Editing a nanobody against 6-pyruvoyl tetrahydrobiopterin synthase

The target is 6-pyruvoyl tetrahydrobiopterin synthase from Astigmata: MSTIKPLIYLTRIEKFSSAHRLFNQHYNDERKNVDTFGKCTNIHGHNYTLEVTIKGPVNERTGMVMNIVDLKKIIEDNVLNLLDHKYIDKDVEYFFDNGQSPVISTSENICIFIWQQIVKHLPNTVKLHCIKLHETDKNKVKYYGESV

The starting nanobody, numbered sequentially rather than by an antibody scheme, is: QVQLVESGGGVVQPGRSLRLSCAASGSIDDDFILGWYRQAPGKQRELVASIIVFVDLKNYADSVKGRFTISRDNSKNTMYLQMNSLKPEDTAVYYCYAKYFGSSSGKRSKFESYWGQGTQVTVSS

This is the structural model for those sequences.
Amino acid sequence: MSTIKPLIYLTRIEKFSSAHRLFNQHYNDERKNVDTFGKCTNIHGHNYTLEVTIKGPVNERTGMVMNIVDLKKIIEDNVLNLLDHKYIDKDVEYFFDNGQSPVISTSENICIFIWQQIVKHLPNTVKLHCIKLHETDKNKVKYYGESV
Amino acid sequence: QVQLVESGGGVVQPGRSLRLSCAASGSIDDDFILGWYRQAPGKQRELVASIIVFVDLKNYADSVKGRFTISRDNSKNTMYLQMNSLKPEDTAVYYCYAKYFGSSSGKRSKFESYWGQGTQVTVSS
Repeated sequence: MSTIKPLIYLTRIEKFSSAHRLFNQHYNDERKNVDTFGKCTNIHGHNYTLEVTIKGPVNERTGMVMNIVDLKKIIEDNVLNLLDHKYIDKDVEYFFDNGQSPVISTSENICIFIWQQIVKHLPNTVKLHCIKLHETDKNKVKYYGESV
Repeated sequence: QVQLVESGGGVVQPGRSLRLSCAASGSIDDDFILGWYRQAPGKQRELVASIIVFVDLKNYADSVKGRFTISRDNSKNTMYLQMNSLKPEDTAVYYCYAKYFGSSSGKRSKFESYWGQGTQVTVSS
């Protein structure tokens, strides 16, 4: 009947706590790490706030874009269980493998990792719109799955 | 299930170039980190270059930056390491590497690693 469906943006917010440091082990000069990352070369922790935004049409039978309980489970299973109460640069093999850190645990890279861990688990009726990661009250990163 | 086979190693003079190839058997999708490691005699294996496939983000060790280039050809399921301006210090066995970080399944486990058998590169002075 109708060919027009409202497009709704749905956000689920979760929190987790992790320790990390910013260190490029491939720098051949120790001062280069300090010059690049400053105090963040030391182990420190953040209480992250994660916002996962999906978009899609409202299902006429349920009145939902997606069951929020299913979204919660996807985030728990694929993100929180990997990151919460972890030292990212030792406990998360994306960021530490074979004694080396192939990916630096910046908020930008963590945000991209989170997108990767969620996107393929979403039902075909919705699209992942945005991952927003709050490192502090003042430092936030957003990723829309886009490239330049 | 993923097998990696390196080729292109050899003996070269300093300043010359080599191109290493890594042919993959089995599917390589966006859920992989790919890379090259090397191990010199008496030293630990070290990461030389890597690609996060999902975003095509490449990283290089400082010792090779500007001289080495990592790349892929998806149509041939092959990864490359172009090594220019070779130095005696680059002498090592070079290993192709893949790390799966997608969902576990009957065929793959999350964080499973795959290694080639290595190819020798010797830069004789």

All structures and binding outcomes described here are computed predictions, not measurements.

The first design makes the edit Tyr97Lys, at the base of the binder's CDR3. The interaction made by this variant is predicted to gain strength over the starting sequence. The tyrosine forms a hydrogen bond with the target's Asp97, which happens to share its number, and the lysine forms a salt bridge with the same residue. Pairing an acid with a full positive charge plausibly accounts for the gain, even though the binder's framework Ala61 loses touch with the target's His26. This design becomes the parent, the best sequence so far and the one that receives the next edit.

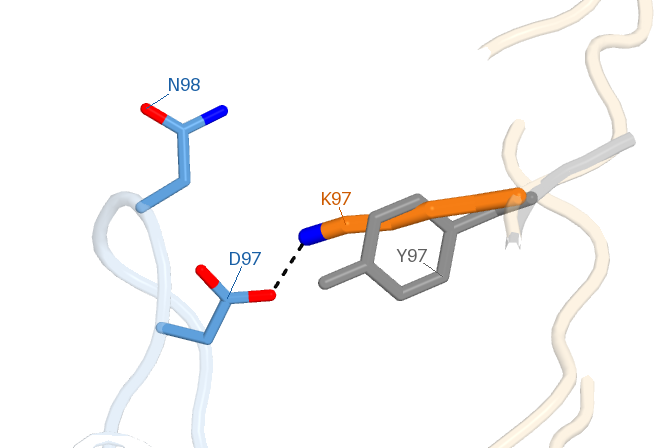
Tyr97Lys beside the target's Asp97 and Asn98, with the old side chain in gray, the new one in orange and target residues in blue. The close-ups each come from a single predicted structure, whose polar contacts are dashed; a bond that most other predictions lack is treated as absent in the text.

The next design tries Asp31Asn in CDR1. This edit is predicted to compromise affinity for the target severely. In the parent, Asp31 lies against the target's Lys120 and forms a salt bridge with it, whereas the variant cannot be placed on the target with confidence. Asparagine has nearly the same shape as aspartate but is neutral, so the negative charge seems to be what matters. Asp31 stays.

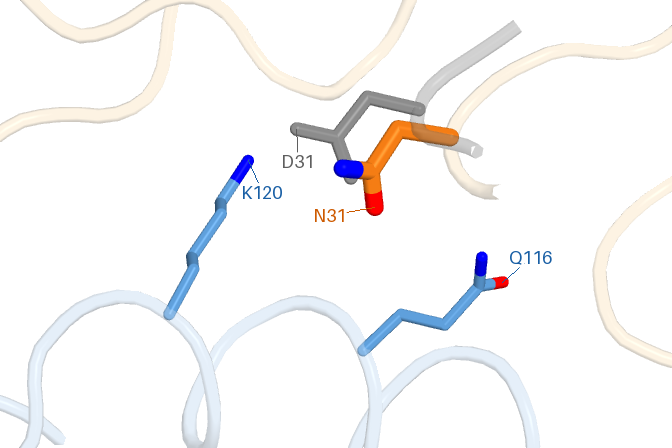
Asp31Asn with the target's Gln116 and Lys120.

Lys99Phe, Ser104Arg and Ser113Asn arrive together, all in CDR3. In a word, the prediction for this design is better. The binder's Lys99 gives up its salt bridges to the target's Glu93 and Asp97, and the phenylalanine instead rests against Glu93 and Tyr94. Binder position 113 goes from a serine that grazes Asp97 to an asparagine that hydrogen bonds to Glu93. Neither serine nor arginine at 104 holds a steady contact.

Other binder residues adjust as well. Asp29 gains a salt bridge to the target's Lys120, Ile33 reaches Pro102, and Tyr37 hydrogen bonds to the backbone of Gln100. Meanwhile, Leu47 and Lys110 lose their hydrogen bonds to the target's Gln100 and Gln117, respectively, and Lys97 loses its recently acquired salt bridge. Trading exposed charge pairs for aromatic packing may help, but the credit cannot be divided among edits made together. All three pass into the new parent.

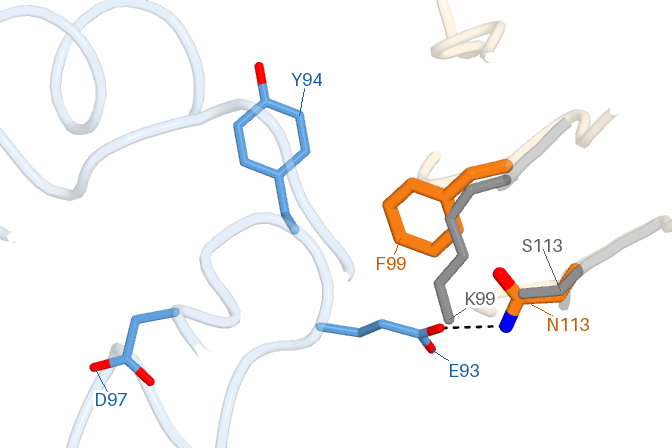
Lys99Phe and Ser113Asn with the target's Glu93, Tyr94 and Asp97.

In CDR2, the next design carries Phe54Leu. The model suggests that this leaves affinity for the target lower than before. The binder's Phe54 spreads across the target's Ile112, Trp115, Gln116 and Tyr143, while leucine reaches only Gln116. Both side chains are hydrophobic, so the loss probably reflects size and shape, with a broad ring covering this largely nonpolar patch better than a short branched chain. The parent keeps Phe54.

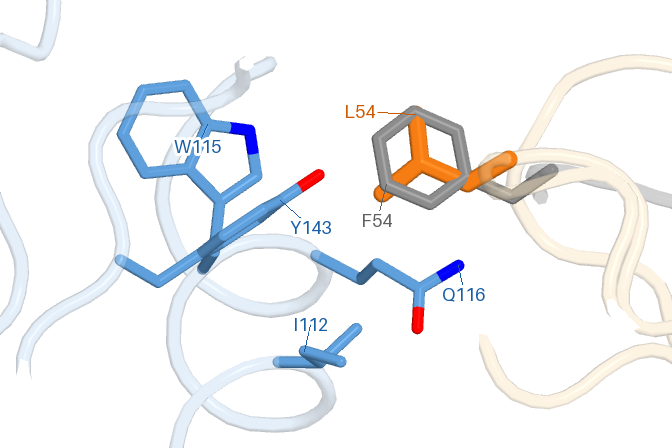
Phe54Leu with the target's Ile112, Trp115, Gln116 and Tyr143.

Another design returns to CDR1 with Asp31Tyr. Carrying this edit, the binder is expected to attach to the target far less firmly. Tyrosine cannot form the salt bridge that aspartate makes with the target's Lys120, and no reliable binding arrangement emerges. A small neutral side chain and a large one have now fared alike, which strengthens the inference that this position needs its charge. The edit is dropped.

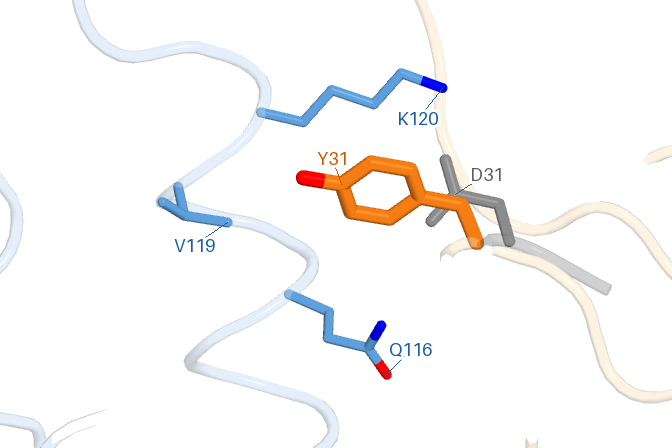
Asp31Tyr with the target's Gln116, Val119 and Lys120.

Next comes Ser109Gly in CDR3. With it in place, the binder underperforms the parent by a wide margin in the prediction. In the parent, Ser109 hydrogen bonds to the target's Gln117, but the glycine variant has no well-defined position on the target. Glycine removes the hydroxyl and also frees the backbone, so a lost bond, a floppier loop or both could be responsible. Ser109 is retained.

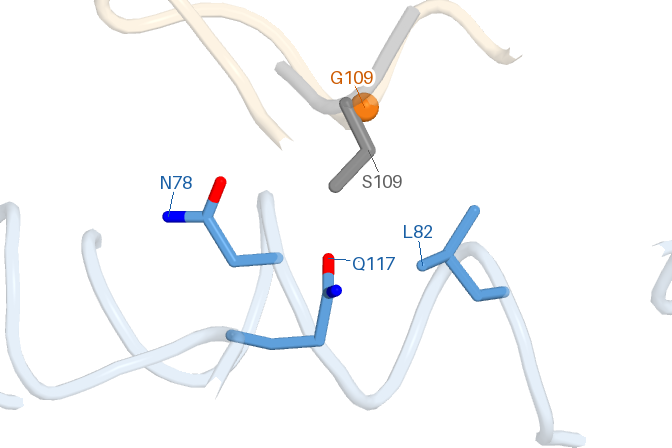
Ser109Gly with the target's Asn78, Leu82 and Gln117.

The following design combines Asp29Trp in CDR1, Asn59Ile in CDR2 and Phe111Asp in CDR3. Its modelled interaction loses a great deal of strength against the parent. Before the edits, the binder's Asp29 pairs with the target's Lys120, Asn59 touches Pro102, and Phe111 sits against Leu82, Val92, Glu93 and Phe113. Afterward, the model finds no convincing complex. Putting an acid into a mostly hydrophobic site next to Glu93 looks costly, as does removing a partner of Lys120, but no edit can be blamed individually. None is carried forward.

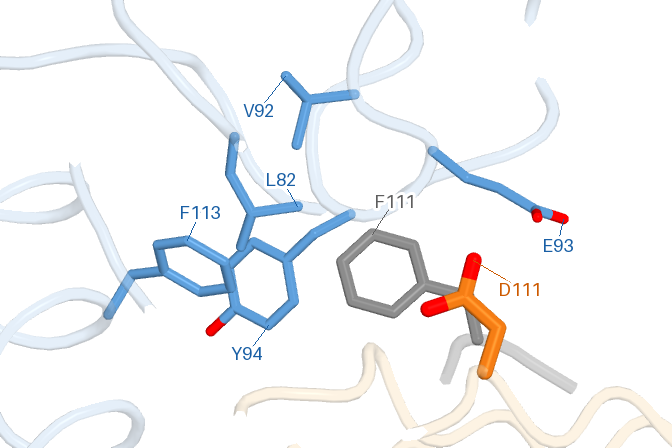
Phe111Asp, laid onto the parent's pose, with the target's Leu82, Val92, Glu93, Tyr94 and Phe113.

Phe99Arg is tried next, alone, in CDR3. The edit sharply compromises predicted affinity. Where phenylalanine packs against the target's Glu93 and Tyr94, arginine hydrogen bonds to their backbones and lies against Asp97, forming a salt bridge. Elsewhere, the binder's Tyr37 switches its hydrogen bond from the target's Gln100 to Asp97, Leu47 bonds to Gln100 again, and Val55 meets Ile112. However, Asp29 lets go of Lys120 and Ile33 leaves Pro102.

New polar contacts do not guarantee an improvement, since they have to repay the cost of displacing water. Much as with the original lysine, a positive residue here engages Asp97, apparently at the expense of a more favorable overall fit. Phe99 remains in the parent.

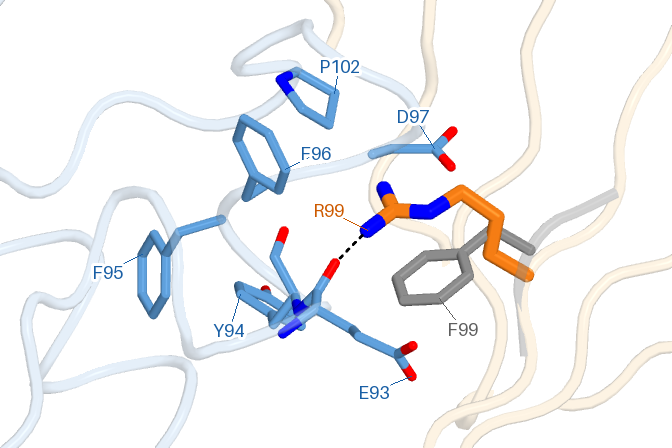
Phe99Arg with the target's Glu93, Tyr94, Asp97 and neighboring residues.

Two positions along CDR3, a design introduces Phe101Glu. The short verdict from the model is much worse. The binder's Phe101 nestles against the target's Tyr94, Phe113 and Gln116, while its backbone hydrogen bonds to Gln117. With glutamate, the placement of the binder becomes uncertain. The likely reason is that a charged, water-loving group is a poor substitute for a ring among aromatic neighbors. The parent is unchanged.

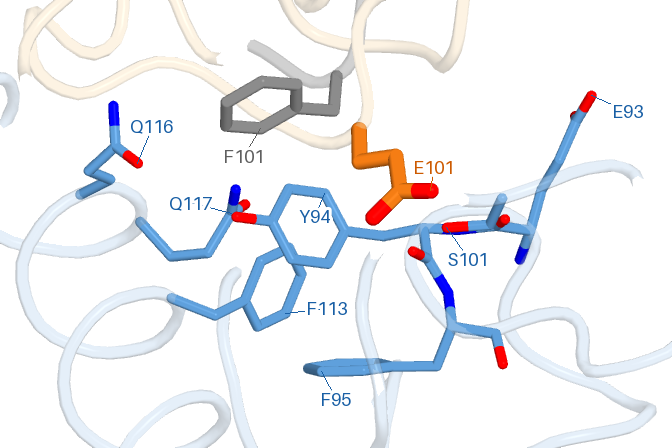
Phe101Glu, laid onto the parent's pose, with target residues including Tyr94, Phe113, Gln116 and Gln117.

Lys97Gln, Ser103Thr and Phe111Gln, all in CDR3, make up the next design. The model suggests that they leave affinity far lower than before. In the parent, Lys97 only brushes the target's Glu93 and Gln100, Ser103 hydrogen bonds to His121, and Phe111 covers the patch around Leu82 and Phe113. The variant yields no trustworthy complex in which to follow these contacts. Losing the ring at binder position 111 is again a reasonable suspect, though the other edits may contribute. All three are discarded.

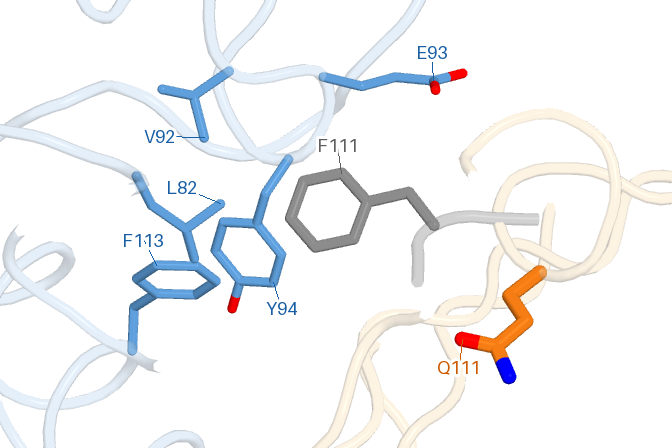
Phe111Gln, laid onto the parent's pose, with the target's Leu82, Val92, Glu93, Tyr94 and Phe113.

Binder position 101 is edited again, this time as Phe101Tyr. Carrying it, the binder is predicted to attach more firmly. Tyrosine preserves the packing against the target's Tyr94, Phe113 and Gln116, along with the backbone hydrogen bond to Gln117, and it adds a hydrogen bond to Gln116. Set beside the glutamate result, this suggests that the site welcomes a polar group as long as the ring stays. This design becomes the parent.

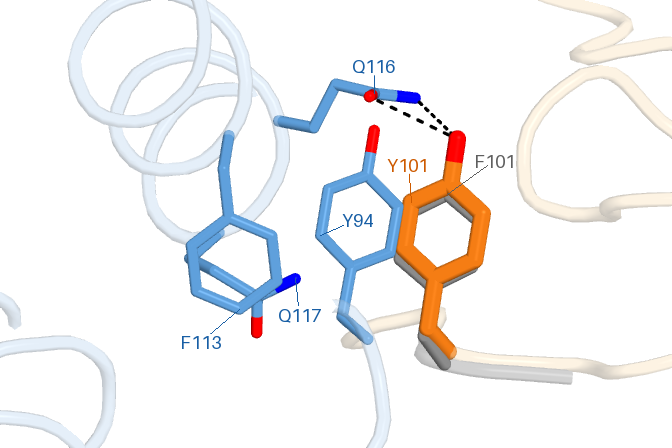
Phe101Tyr with the target's Tyr94, Phe113, Gln116 and Gln117.

The same substitution is then made nearby, as Phe99Tyr. With this edit in place, the binder is predicted to fall far short of the parent. Phe99 lies against the target's Glu93 and Tyr94, but the tyrosine variant settles into no dependable arrangement. The contacts do not reveal why, although the added hydroxyl may lack room or a partner. An edit that helps at one position need not transfer to another, and Phe99 stays.

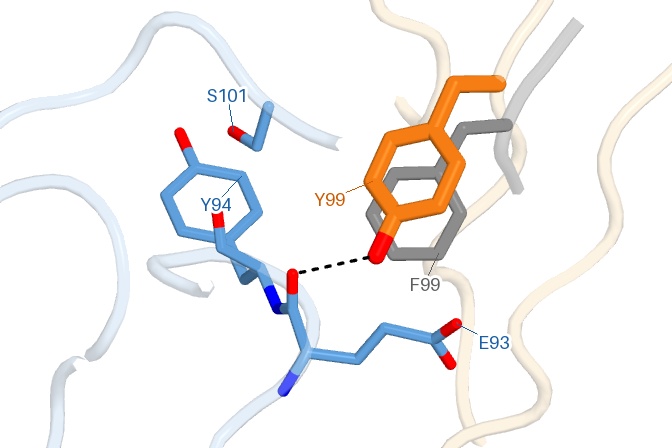
Phe99Tyr with the target's Glu93, Tyr94 and Ser101.

The next design joins Phe54Leu in CDR2 with Ser103Phe and Ser105Asn in CDR3. The computed interaction is far weaker than the parent's. In the parent, Phe54 covers the patch around the target's Trp115, Ser103 tucks against His121 and hydrogen bonds to both it and Asn78, and Ser105 skims Lys120 and His121. The variant cannot be positioned reliably. Phe54Leu was already unfavorable alone in an earlier parent, and a bulky ring in place of the small, polar Ser103 could compound the damage. The set is rejected.

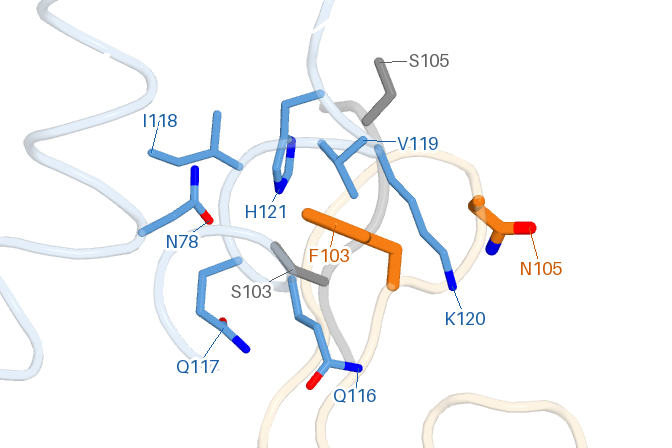
Ser103Phe and Ser105Asn, laid onto the parent's pose, with target residues including Asn78, Lys120 and His121.

Ser105Ala follows as a lone edit in CDR3. It spares predicted affinity, leaving it about the same. The serine makes only glancing contact with the target's Lys120 and His121, and alanine still grazes His121. The hydroxyl here seems to contribute little, as is common at the rim of an interface. With no clear gain, the parent keeps Ser105.

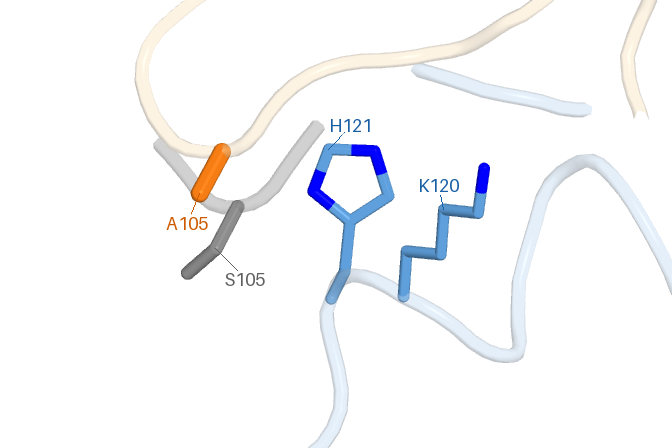
Ser105Ala with the target's Lys120 and His121.

Arg108Ile, Phe111Leu and Asn113Ser are combined in another CDR3 design. The prediction can be summed up as much worse. In the parent, Arg108 lightly touches the target's Asp77, Asn78 and Asn81, Phe111 rests on Glu93 and Phe113, and Asn113 hydrogen bonds to Glu93. The edited binder has no clear placement. Shrinking the side chains at 111 and 113 may loosen the hold around the target's Glu93, though the effects cannot be separated from that of Arg108Ile. These edits are not kept.

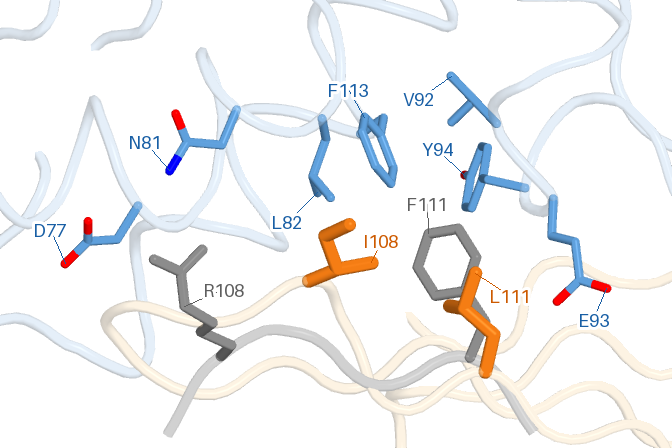
Phe111Leu and Arg108Ile with target residues including Asp77, Asn81, Glu93 and Phe113.

The best design overall carries Tyr97Lys, Lys99Phe, Phe101Tyr, Ser104Arg and Ser113Asn. It has a confidently modelled interface and is predicted to bind far better than the starting nanobody.

Its sequence is: QVQLVESGGGVVQPGRSLRLSCAASGSIDDDFILGWYRQAPGKQRELVASIIVFVDLKNYADSVKGRFTISRDNSKNTMYLQMNSLKPEDTAVYYCKAFYYGSRSGKRSKFENYWGQGTQVTVSS

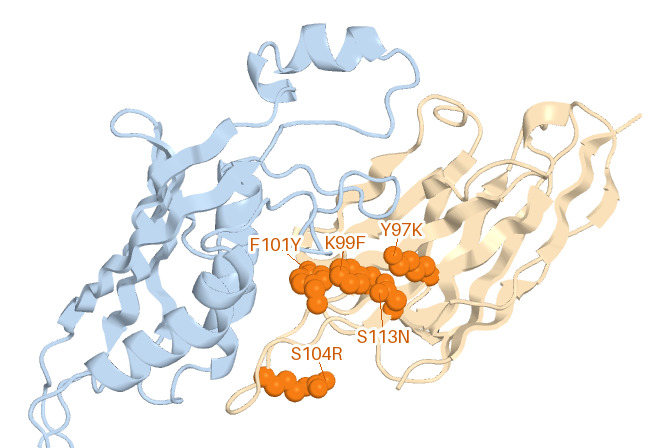
The final complex, with the target in pale blue, the binder in pale orange and the side chains that differ from the start as orange spheres.

Against this target, the predictions favor aromatic side chains at the core of the interface. Binder position 54 suits phenylalanine over the target's Ile112, Trp115 and Tyr143. Position 99 suits phenylalanine against Glu93 and Tyr94, and position 101 does best with tyrosine, which packs on Tyr94 and Phe113 while bonding to Gln116. Phenylalanine also appears useful at 111, though it was only ever replaced alongside other edits.

Around that core, the predictions favor an acid at binder position 31 facing the target's Lys120, supported by Asp29, and serine at 109 for Gln117. The best design also uses Ser103 to bond with the target's Asn78 and His121, and Asn113 to bond with Glu93. The binder's Leu47, Ala61 and Asp62 hold the target's His26 region, and Ile33 and Ile52 meet Pro102, but these positions are untested. Position 105 tolerates alanine. The changes to avoid are neutralizing Asp31, putting glycine at 109, shrinking or charging the core rings, and adding a hydroxyl at 99.